Researcher: Which surface of the target, a phage gp6-like head-tail connector protein from Bacilli, does this antibody Fv cover?

The target: MISLKLVKQWLKIDWDEEDVILEFLIVSANSHLLGSGCVIPSVDSPDYQTYELAVLMLVSHWYNNRTGVDDMNDILSKPLTYGIQDLILKLKAIPKPILGDIHA

The starting Fv: VH: QVQLQETGGGLVQPGASMKLSCKASGFTFTDGRYYWVRQRPGQGLEWVAWIDPYSGSTDYNDKVKGRATITRDTSSNTAYLQMSSLTSEDTAVYYCARKFITEIYWGQGTTVTVSS VL: DIVLTQTPLTLPVSPGQRATISCRASQSLRKIKFNALQWYQQKPGQPPKLLVYWATNLQSGVPARFSGSGSGTDFTLTIHPVEPEDFATYFCQQSYNKPRTFGGGTKLEIK

Predicted complex (target, then binder):
Amino acid sequence: MISLKLVKQWLKIDWDEEDVILEFLIVSANSHLLGSGCVIPSVDSPDYQTYELAVLMLVSHWYNNRTGVDDMNDILSKPLTYGIQDLILKLKAIPKPILGDIHA
Amino acid sequence: QVQLQETGGGLVQPGASMKLSCKASGFTFTDGRYYWVRQRPGQGLEWVAWIDPYSGSTDYNDKVKGRATITRDTSSNTAYLQMSSLTSEDTAVYYCARKFITEIYWGQGTTVTVSS
Amino acid sequence: DIVLTQTPLTLPVSPGQRATISCRASQSLRKIKFNALQWYQQKPGQPPKLLVYWATNLQSGVPARFSGSGSGTDFTLTIHPVEPEDFATYFCQQSYNKPRTFGGGTKLEIK
């Protein structure tokens, strides 16, 4: 799961009053990716940067579209951007690591 | 293996200062937020201070503000709590805790006893 | 400061029974779609252990016999069935505002 630090840098937030809300959006982004059938790669994988970007873009999408809405379903139902959809497809295509998978 | 290890507790005299250490292992130190939480004998938990080790941002409980300083050393992955002008009301077990999103990991605590 | 009042202070129960612990906040803990309230378990000589975050979400590795409910100012931790390892002190904690505050605790005791 990506850090609050990274999300705050991405959004240019230097105050802490929204930390709990941002944490909620991060958890919601992970749930969205898992519910979409994405594989969340290990931290050591080169695909981890694709996962990080997907979470950042999802959180950014929801954060910027939260105008007065009390129901997270309304925020989550807004159409995803082209860039987010592309990242989701890439994460869905990641093969799971298999112990003993050897290349000569 | 993740670990938070508090050190620096012990017996201190009223009016003295103390410096507690919280060494983090197995974490990316700058990704979490570090809290000091204390528990007086037979009582509940009380937040004391926190630090974001990446930015250096800090905050303090008003009860200790002016005599407490929380710092960190990113090269040793250690957070510190320094308090001065100790009284018997500062006698407690002091816990270090690391928060990462919805997860929180607690150290074992270090006991500070302030007595004459 | 947000005051969290827990009831009862001591709760005697037998293993196999249901335990219900209440936490009342001095103001609403609701943020957007969640409530900024946590439940912790603490055994003597040990640090607190997070059981429930945001009032209703069970922390990973916590048995399903624990559940949190409630919203706004009134929250409940339920343990059903109570197991022998569950006898401990339980605290609610709010993360709505600074300073973060804890309830006074409820000691779950064997009847």

Modeller: It covers the N-terminus, the helix bearing Lys5, a loop around Asp16, the helix from Asp19 to Val27, and Met72. H: and L: mark the binder's heavy and light chains, each numbered sequentially; unprefixed residues are the target's. Every structure and outcome here is computed, not measured.

Researcher: H:Ile101 packs against Met1, Ser3, Leu4 and Glu23, L:Lys31 grazes Glu17 and Ile21, and L:Lys33 rests on Phe24 and Met72. What happens to affinity with H:I101L+L:K31N+L:K33R?

Modeller: Predicted affinity falls sharply, and no reliable pose emerges. Leucine branches differently and may fit H:Ile101's niche poorly, but either light-chain replacement could be responsible.

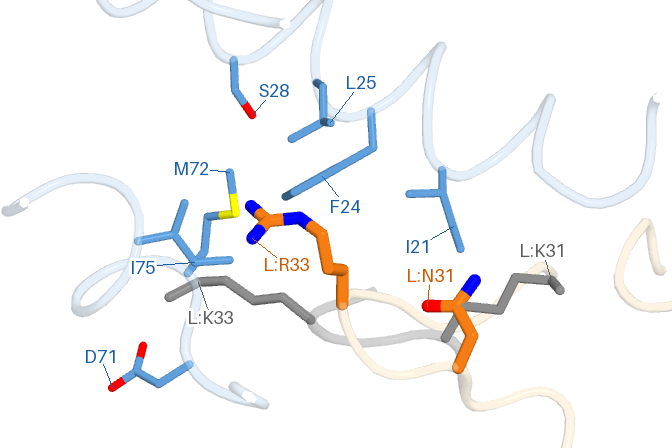
L:K33R and L:K31N overlaid on the earlier pose near Ile21, Phe24 and Met72, with old side chains gray, new ones orange and target residues blue. Each close-up shows one of several predicted models, with close polar atoms joined by dashes; the discussion ignores those that don't recur across predictions.

Researcher: H:Arg33 forms a salt bridge with Asp19 and lies near Lys8, while H:Thr102 brushes Val27. Is H:R33K+H:T102V a stronger or weaker candidate?

Modeller: Stronger, by prediction, so it becomes the running best. H:Lys33 keeps the bridge without crowding Lys8's positive charge, and H:Val102 packs on Val27. Less repulsion and a better nonpolar match may both help.

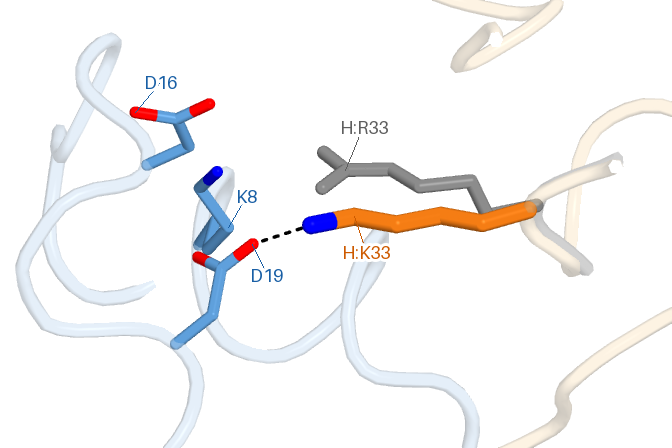
H:R33K with Lys8, Asp16 and Asp19.

Researcher: H:Asp31 touches Ser3 and pairs with Lys5, and H:Lys99 pairs with Glu23. Does H:D31E+H:K99Y damage binding?

Modeller: It does; predicted binding suffers badly. H:Glu31 touches Ser3 and Lys5, and H:Tyr99 packs against and hydrogen-bonds to Glu23, but both salt bridges vanish. H:Ile101 also loses Leu4, so the larger side chains may disturb the local fit.

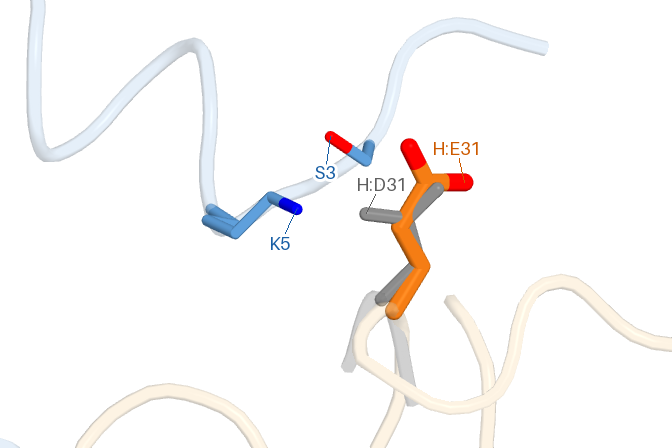
H:D31E with Ser3 and Lys5.

Researcher: H:Phe100 sits against the N-terminus at Ser3. Does replacing it along with Lys5's partner, H:D31N+H:F100I, weaken or strengthen binding?

Modeller: It greatly weakens predicted binding, leaving no dependable pose. Losing the charge, the flat ring or both could explain that.

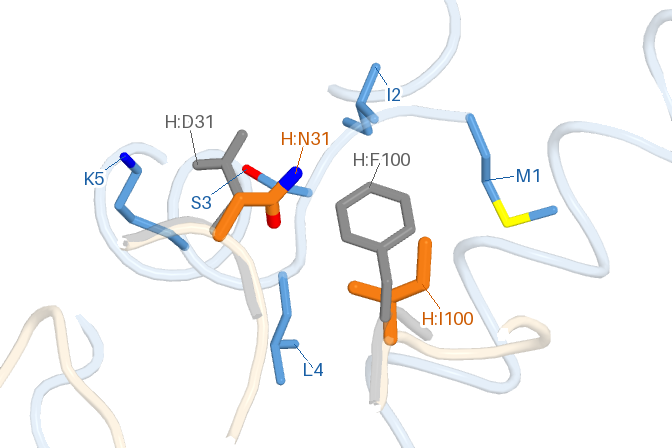
H:F100I and H:D31N overlaid on the earlier pose beside Met1, Ser3 and Lys5.

Researcher: H:Asp52 has no lasting contact, H:Tyr54 packs on Lys5 and hydrogen-bonds to Gln9, and L:Ile32 touches Ile21 and Met72. Is H:D52F+H:Y54W+L:I32L a gain or a loss?

Modeller: A predicted gain, and the new running best. H:Phe52 covers Leu4 and Lys5, H:Trp54 spans Lys5, Lys8 and Gln9, and L:Leu32 meets Ile21 and Phe24. H:Lys33 also packs against Asp19. Rings suit lysine's long hydrocarbon stem, and the added packing perhaps outweighs losing the Gln9 hydrogen bond and H:Asp31's salt bridge.

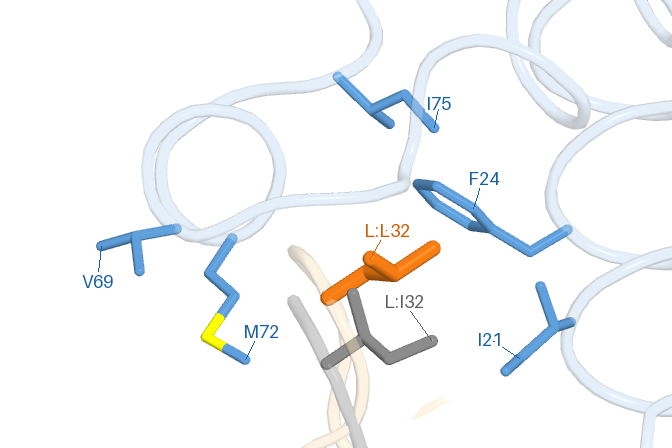
L:I32L with Ile21, Phe24 and Met72.

Researcher: H:Phe100 rests on Ser3, and L:Pro99 makes no stable contact. How does affinity respond to H:F100Y+L:P99H?

Modeller: Predicted affinity rises, making this the running best. H:Tyr100 stays on Ser3 and hydrogen-bonds to the backbone of Met1 and Ser3, while L:His99 has no steady partner either. H:Asp31 regains its bridge, L:Lys98 packs on Asp16, and H:Lys33 loses its extra packing. The hydroxyl may help, though its effect isn't isolated.

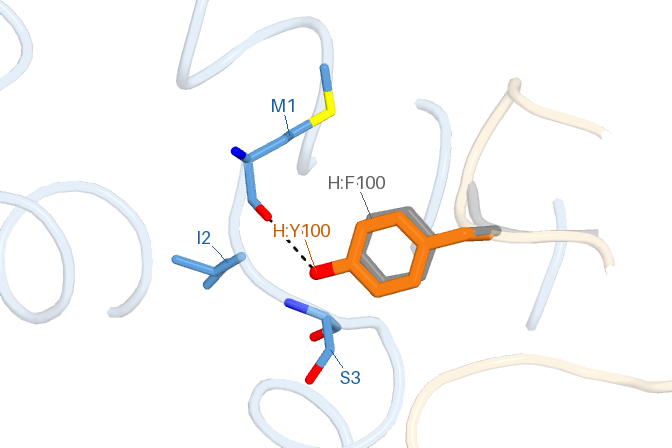
H:F100Y with Met1, Ile2 and Ser3.

Researcher: H:Thr30 hydrogen-bonds to Lys5, and H:Ile101 now reaches Ile26 as well. Would H:T30W+H:I101W make a stronger or weaker candidate?

Modeller: Much weaker, the predictions suggest, with no credible pose. Tryptophan may overfill H:Ile101's niche, and it removes the hydroxyl at H:30.

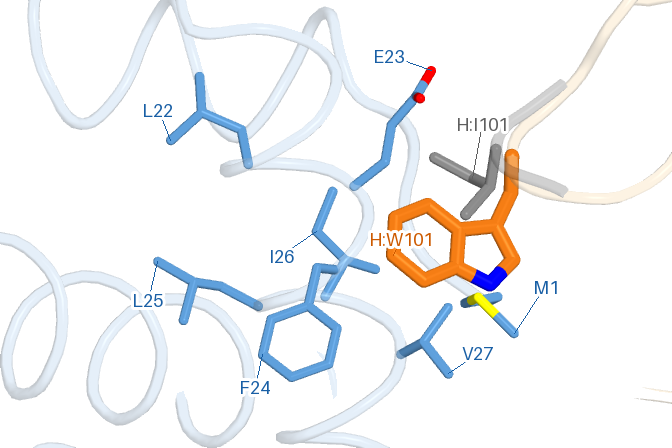
H:I101W overlaid on the earlier pose near Met1, Glu23 and Ile26.

Researcher: L:Phe34 lies on Val20 and Phe24, while L:Lys98 touches Asp16 and pairs with Glu17. Does L:F34H+L:K98P harm binding?

Modeller: Yes, severely in the prediction, which settles on no pose. Histidine is probably too polar for that greasy patch, and proline gives up the charge while constraining the backbone.

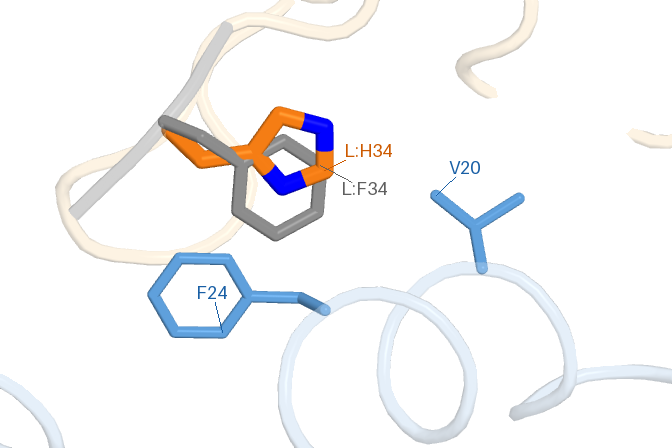
L:F34H overlaid on the earlier pose with Val20 and Phe24.

Researcher: H:Lys33 pairs with Asp19, and H:Trp54 covers Lys5, Lys8 and Gln9. Does H:K33N+H:W54K weaken or strengthen binding?

Modeller: Modelled binding weakens greatly, and the pose is uncertain. Asparagine cannot form the salt bridge, and the new lysine would probably be repelled by Lys5 and Lys8.

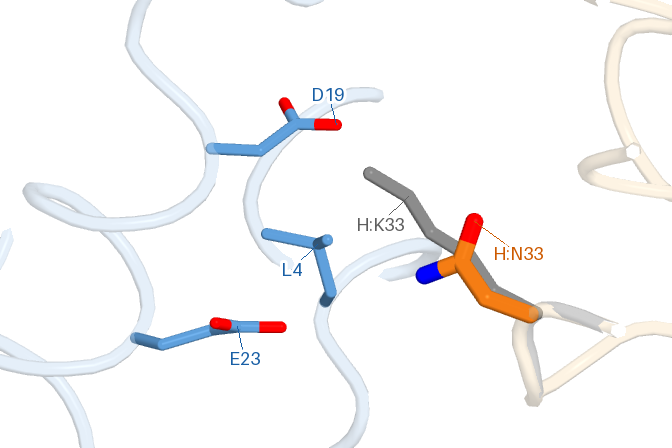
H:K33N overlaid on the earlier pose near Leu4, Asp19 and Glu23.

Researcher: With H:Trp54 on that helix and H:Tyr100 bonded to the N-terminal backbone, is H:W54V+H:Y100N a gain or a loss?

Modeller: A large predicted loss, without a convincing pose. Both rings give way to small side chains that likely cover too little surface.

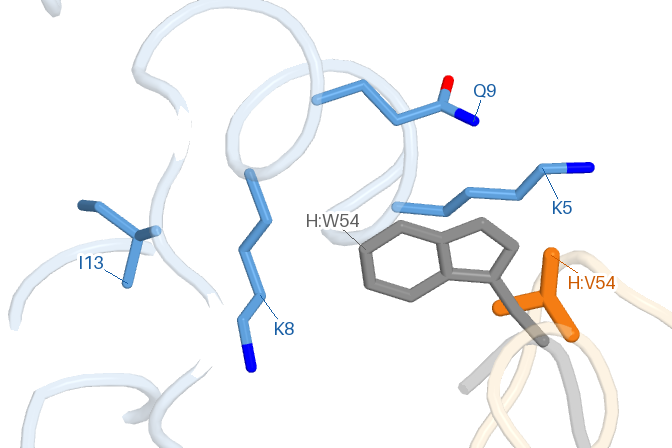
H:W54V overlaid on the earlier pose with Lys5, Lys8 and Gln9.

Researcher: H:Lys99 pairs with Glu23, and L:Leu32 contacts Ile21, Phe24 and Met72. What does H:K99S+L:L32R do to affinity?

Modeller: Predicted affinity falls. H:Ser99 makes no lasting contact, and L:Arg32 keeps only Met72. A charged side chain seems ill suited to that hydrophobic patch, though the lost bridge may contribute.

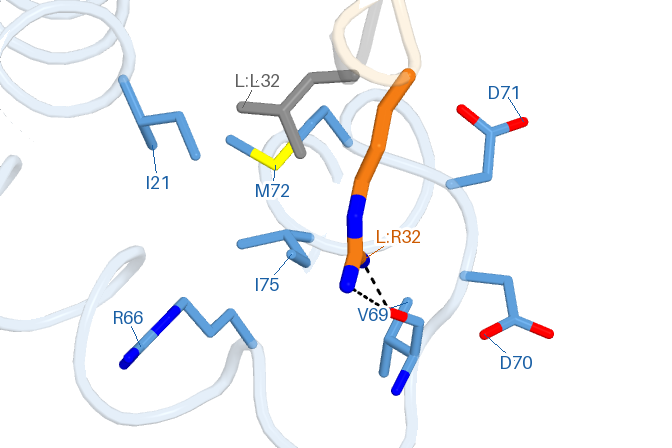
L:L32R near Ile21, Asp71 and Met72.

Researcher: H:K33A+H:W54E+H:K99H replaces the partners of Asp19 and Glu23, plus the ring over Lys5, Lys8 and Gln9. Stronger or weaker?

Modeller: Far weaker, by prediction, with no trustworthy pose. Glutamate might attract the target's lysines, but apparently cannot make up for losing the ring and the binder's lysines together.

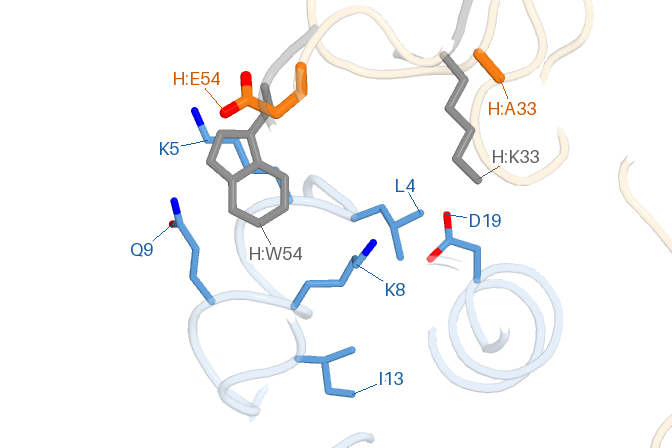
H:W54E and H:K33A with Lys5, Lys8, Gln9 and Asp19.

Researcher: H:Tyr100 and H:Ile101 both contact Met1 and Ser3, the latter also reaching Leu4, Glu23 and Ile26. Does H:Y100R+H:I101S damage binding?

Modeller: It does; predicted binding suffers heavily and the pose is unresolved. Serine would leave much of the niche empty, and flexible, charged arginine may be a poor substitute for the ring.

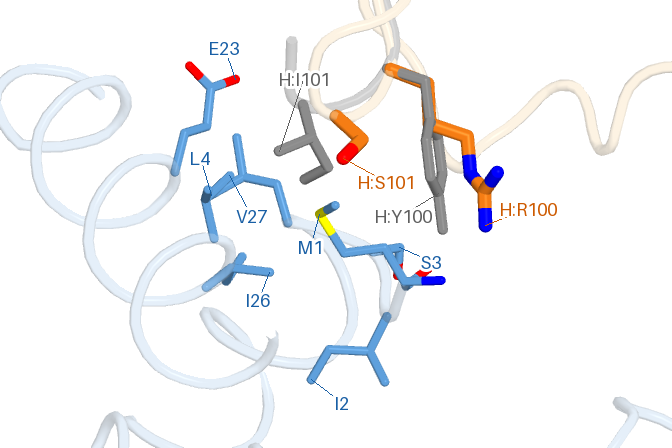
H:I101S and H:Y100R overlaid on the earlier pose near Met1, Ser3, Leu4 and Ile26.

Researcher: Does H:D31N+H:I101M, replacing Lys5's charge partner and the isoleucine between Leu4 and Ile26, weaken or strengthen binding?

Modeller: It sharply weakens predicted binding, and no firm pose appears. Methionine is hydrophobic but unbranched, so shape may matter. However, H:D31N also features in an earlier large loss, so the blame stays open.

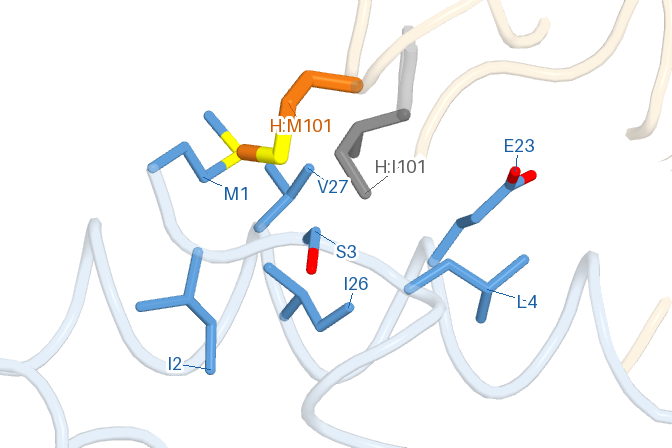
H:I101M overlaid on the earlier pose with Met1, Leu4, Glu23 and Ile26.

Researcher: H:Lys99 pairs with Glu23, and H:Tyr100 bonds to the backbone of Met1 and Ser3. Is H:K99H+H:Y100F a gain or a loss?

Modeller: Seemingly neither; the prediction is about level, and the running best stands. H:His99 only skims Glu23, and H:Phe100 packs on Ser3 without hydrogen bonds. The contacts don't explain the tie, but it suggests that neither this bridge nor the hydroxyl is essential.

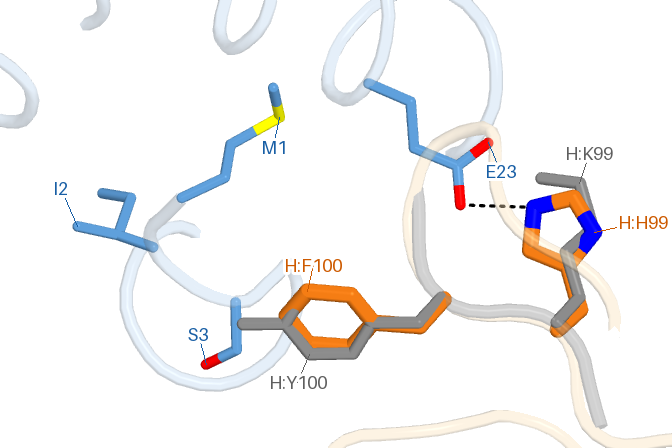
H:Y100F and H:K99H with Met1, Ser3 and Glu23.

Researcher: Which design is best overall?

Modeller: The one carrying H:R33K+H:D52F+H:Y54W+H:F100Y+H:T102V+L:I32L+L:P99H. It is predicted to bind far better than the start, with a confidently modelled interface.

Its sequence: VH: QVQLQETGGGLVQPGASMKLSCKASGFTFTDGKYYWVRQRPGQGLEWVAWIFPWSGSTDYNDKVKGRATITRDTSSNTAYLQMSSLTSEDTAVYYCARKYIVEIYWGQGTTVTVSS VL: DIVLTQTPLTLPVSPGQRATISCRASQSLRKLKFNALQWYQQKPGQPPKLLVYWATNLQSGVPARFSGSGSGTDFTLTIHPVEPEDFATYFCQQSYNKHRTFGGGTKLEIK

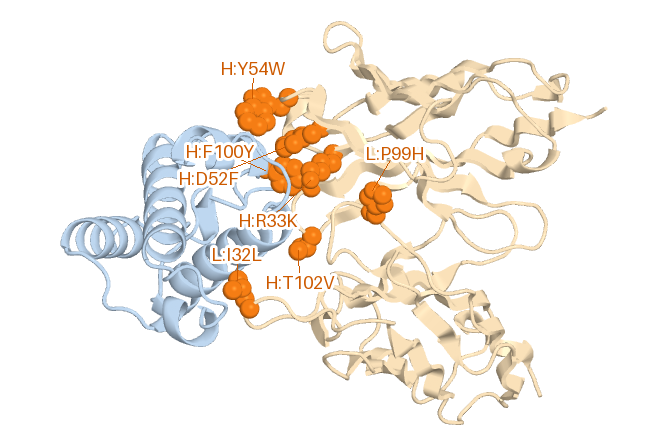
The whole final complex, with the target pale blue, the binder pale orange and side chains that differ from the start as orange spheres.

Researcher: What does this target want from a binder?

Modeller: The predictions favor aromatic rings at H:52 and H:54 over the Leu4 to Gln9 helix, tyrosine or phenylalanine at H:100 against Ser3, and isoleucine at H:101 between the N-terminus and Ile26. Hydrophobic L:Leu32, L:Phe34 and L:Trp54 cover the patch around Phe24.

Among polar contacts, they favor H:Thr30 and H:Asp31 beside Lys5, H:Lys33 opposite Asp19, and L:Lys98 by Asp16 and Glu17. H:Lys99 pairs with Glu23, but looks more negotiable.

They argue against small or charged side chains at H:54 and H:100, polar ones on the hydrophobic patch, and even conservative replacements of H:Asp31 or H:Ile101. Since every design combines replacements, each preference remains an inference.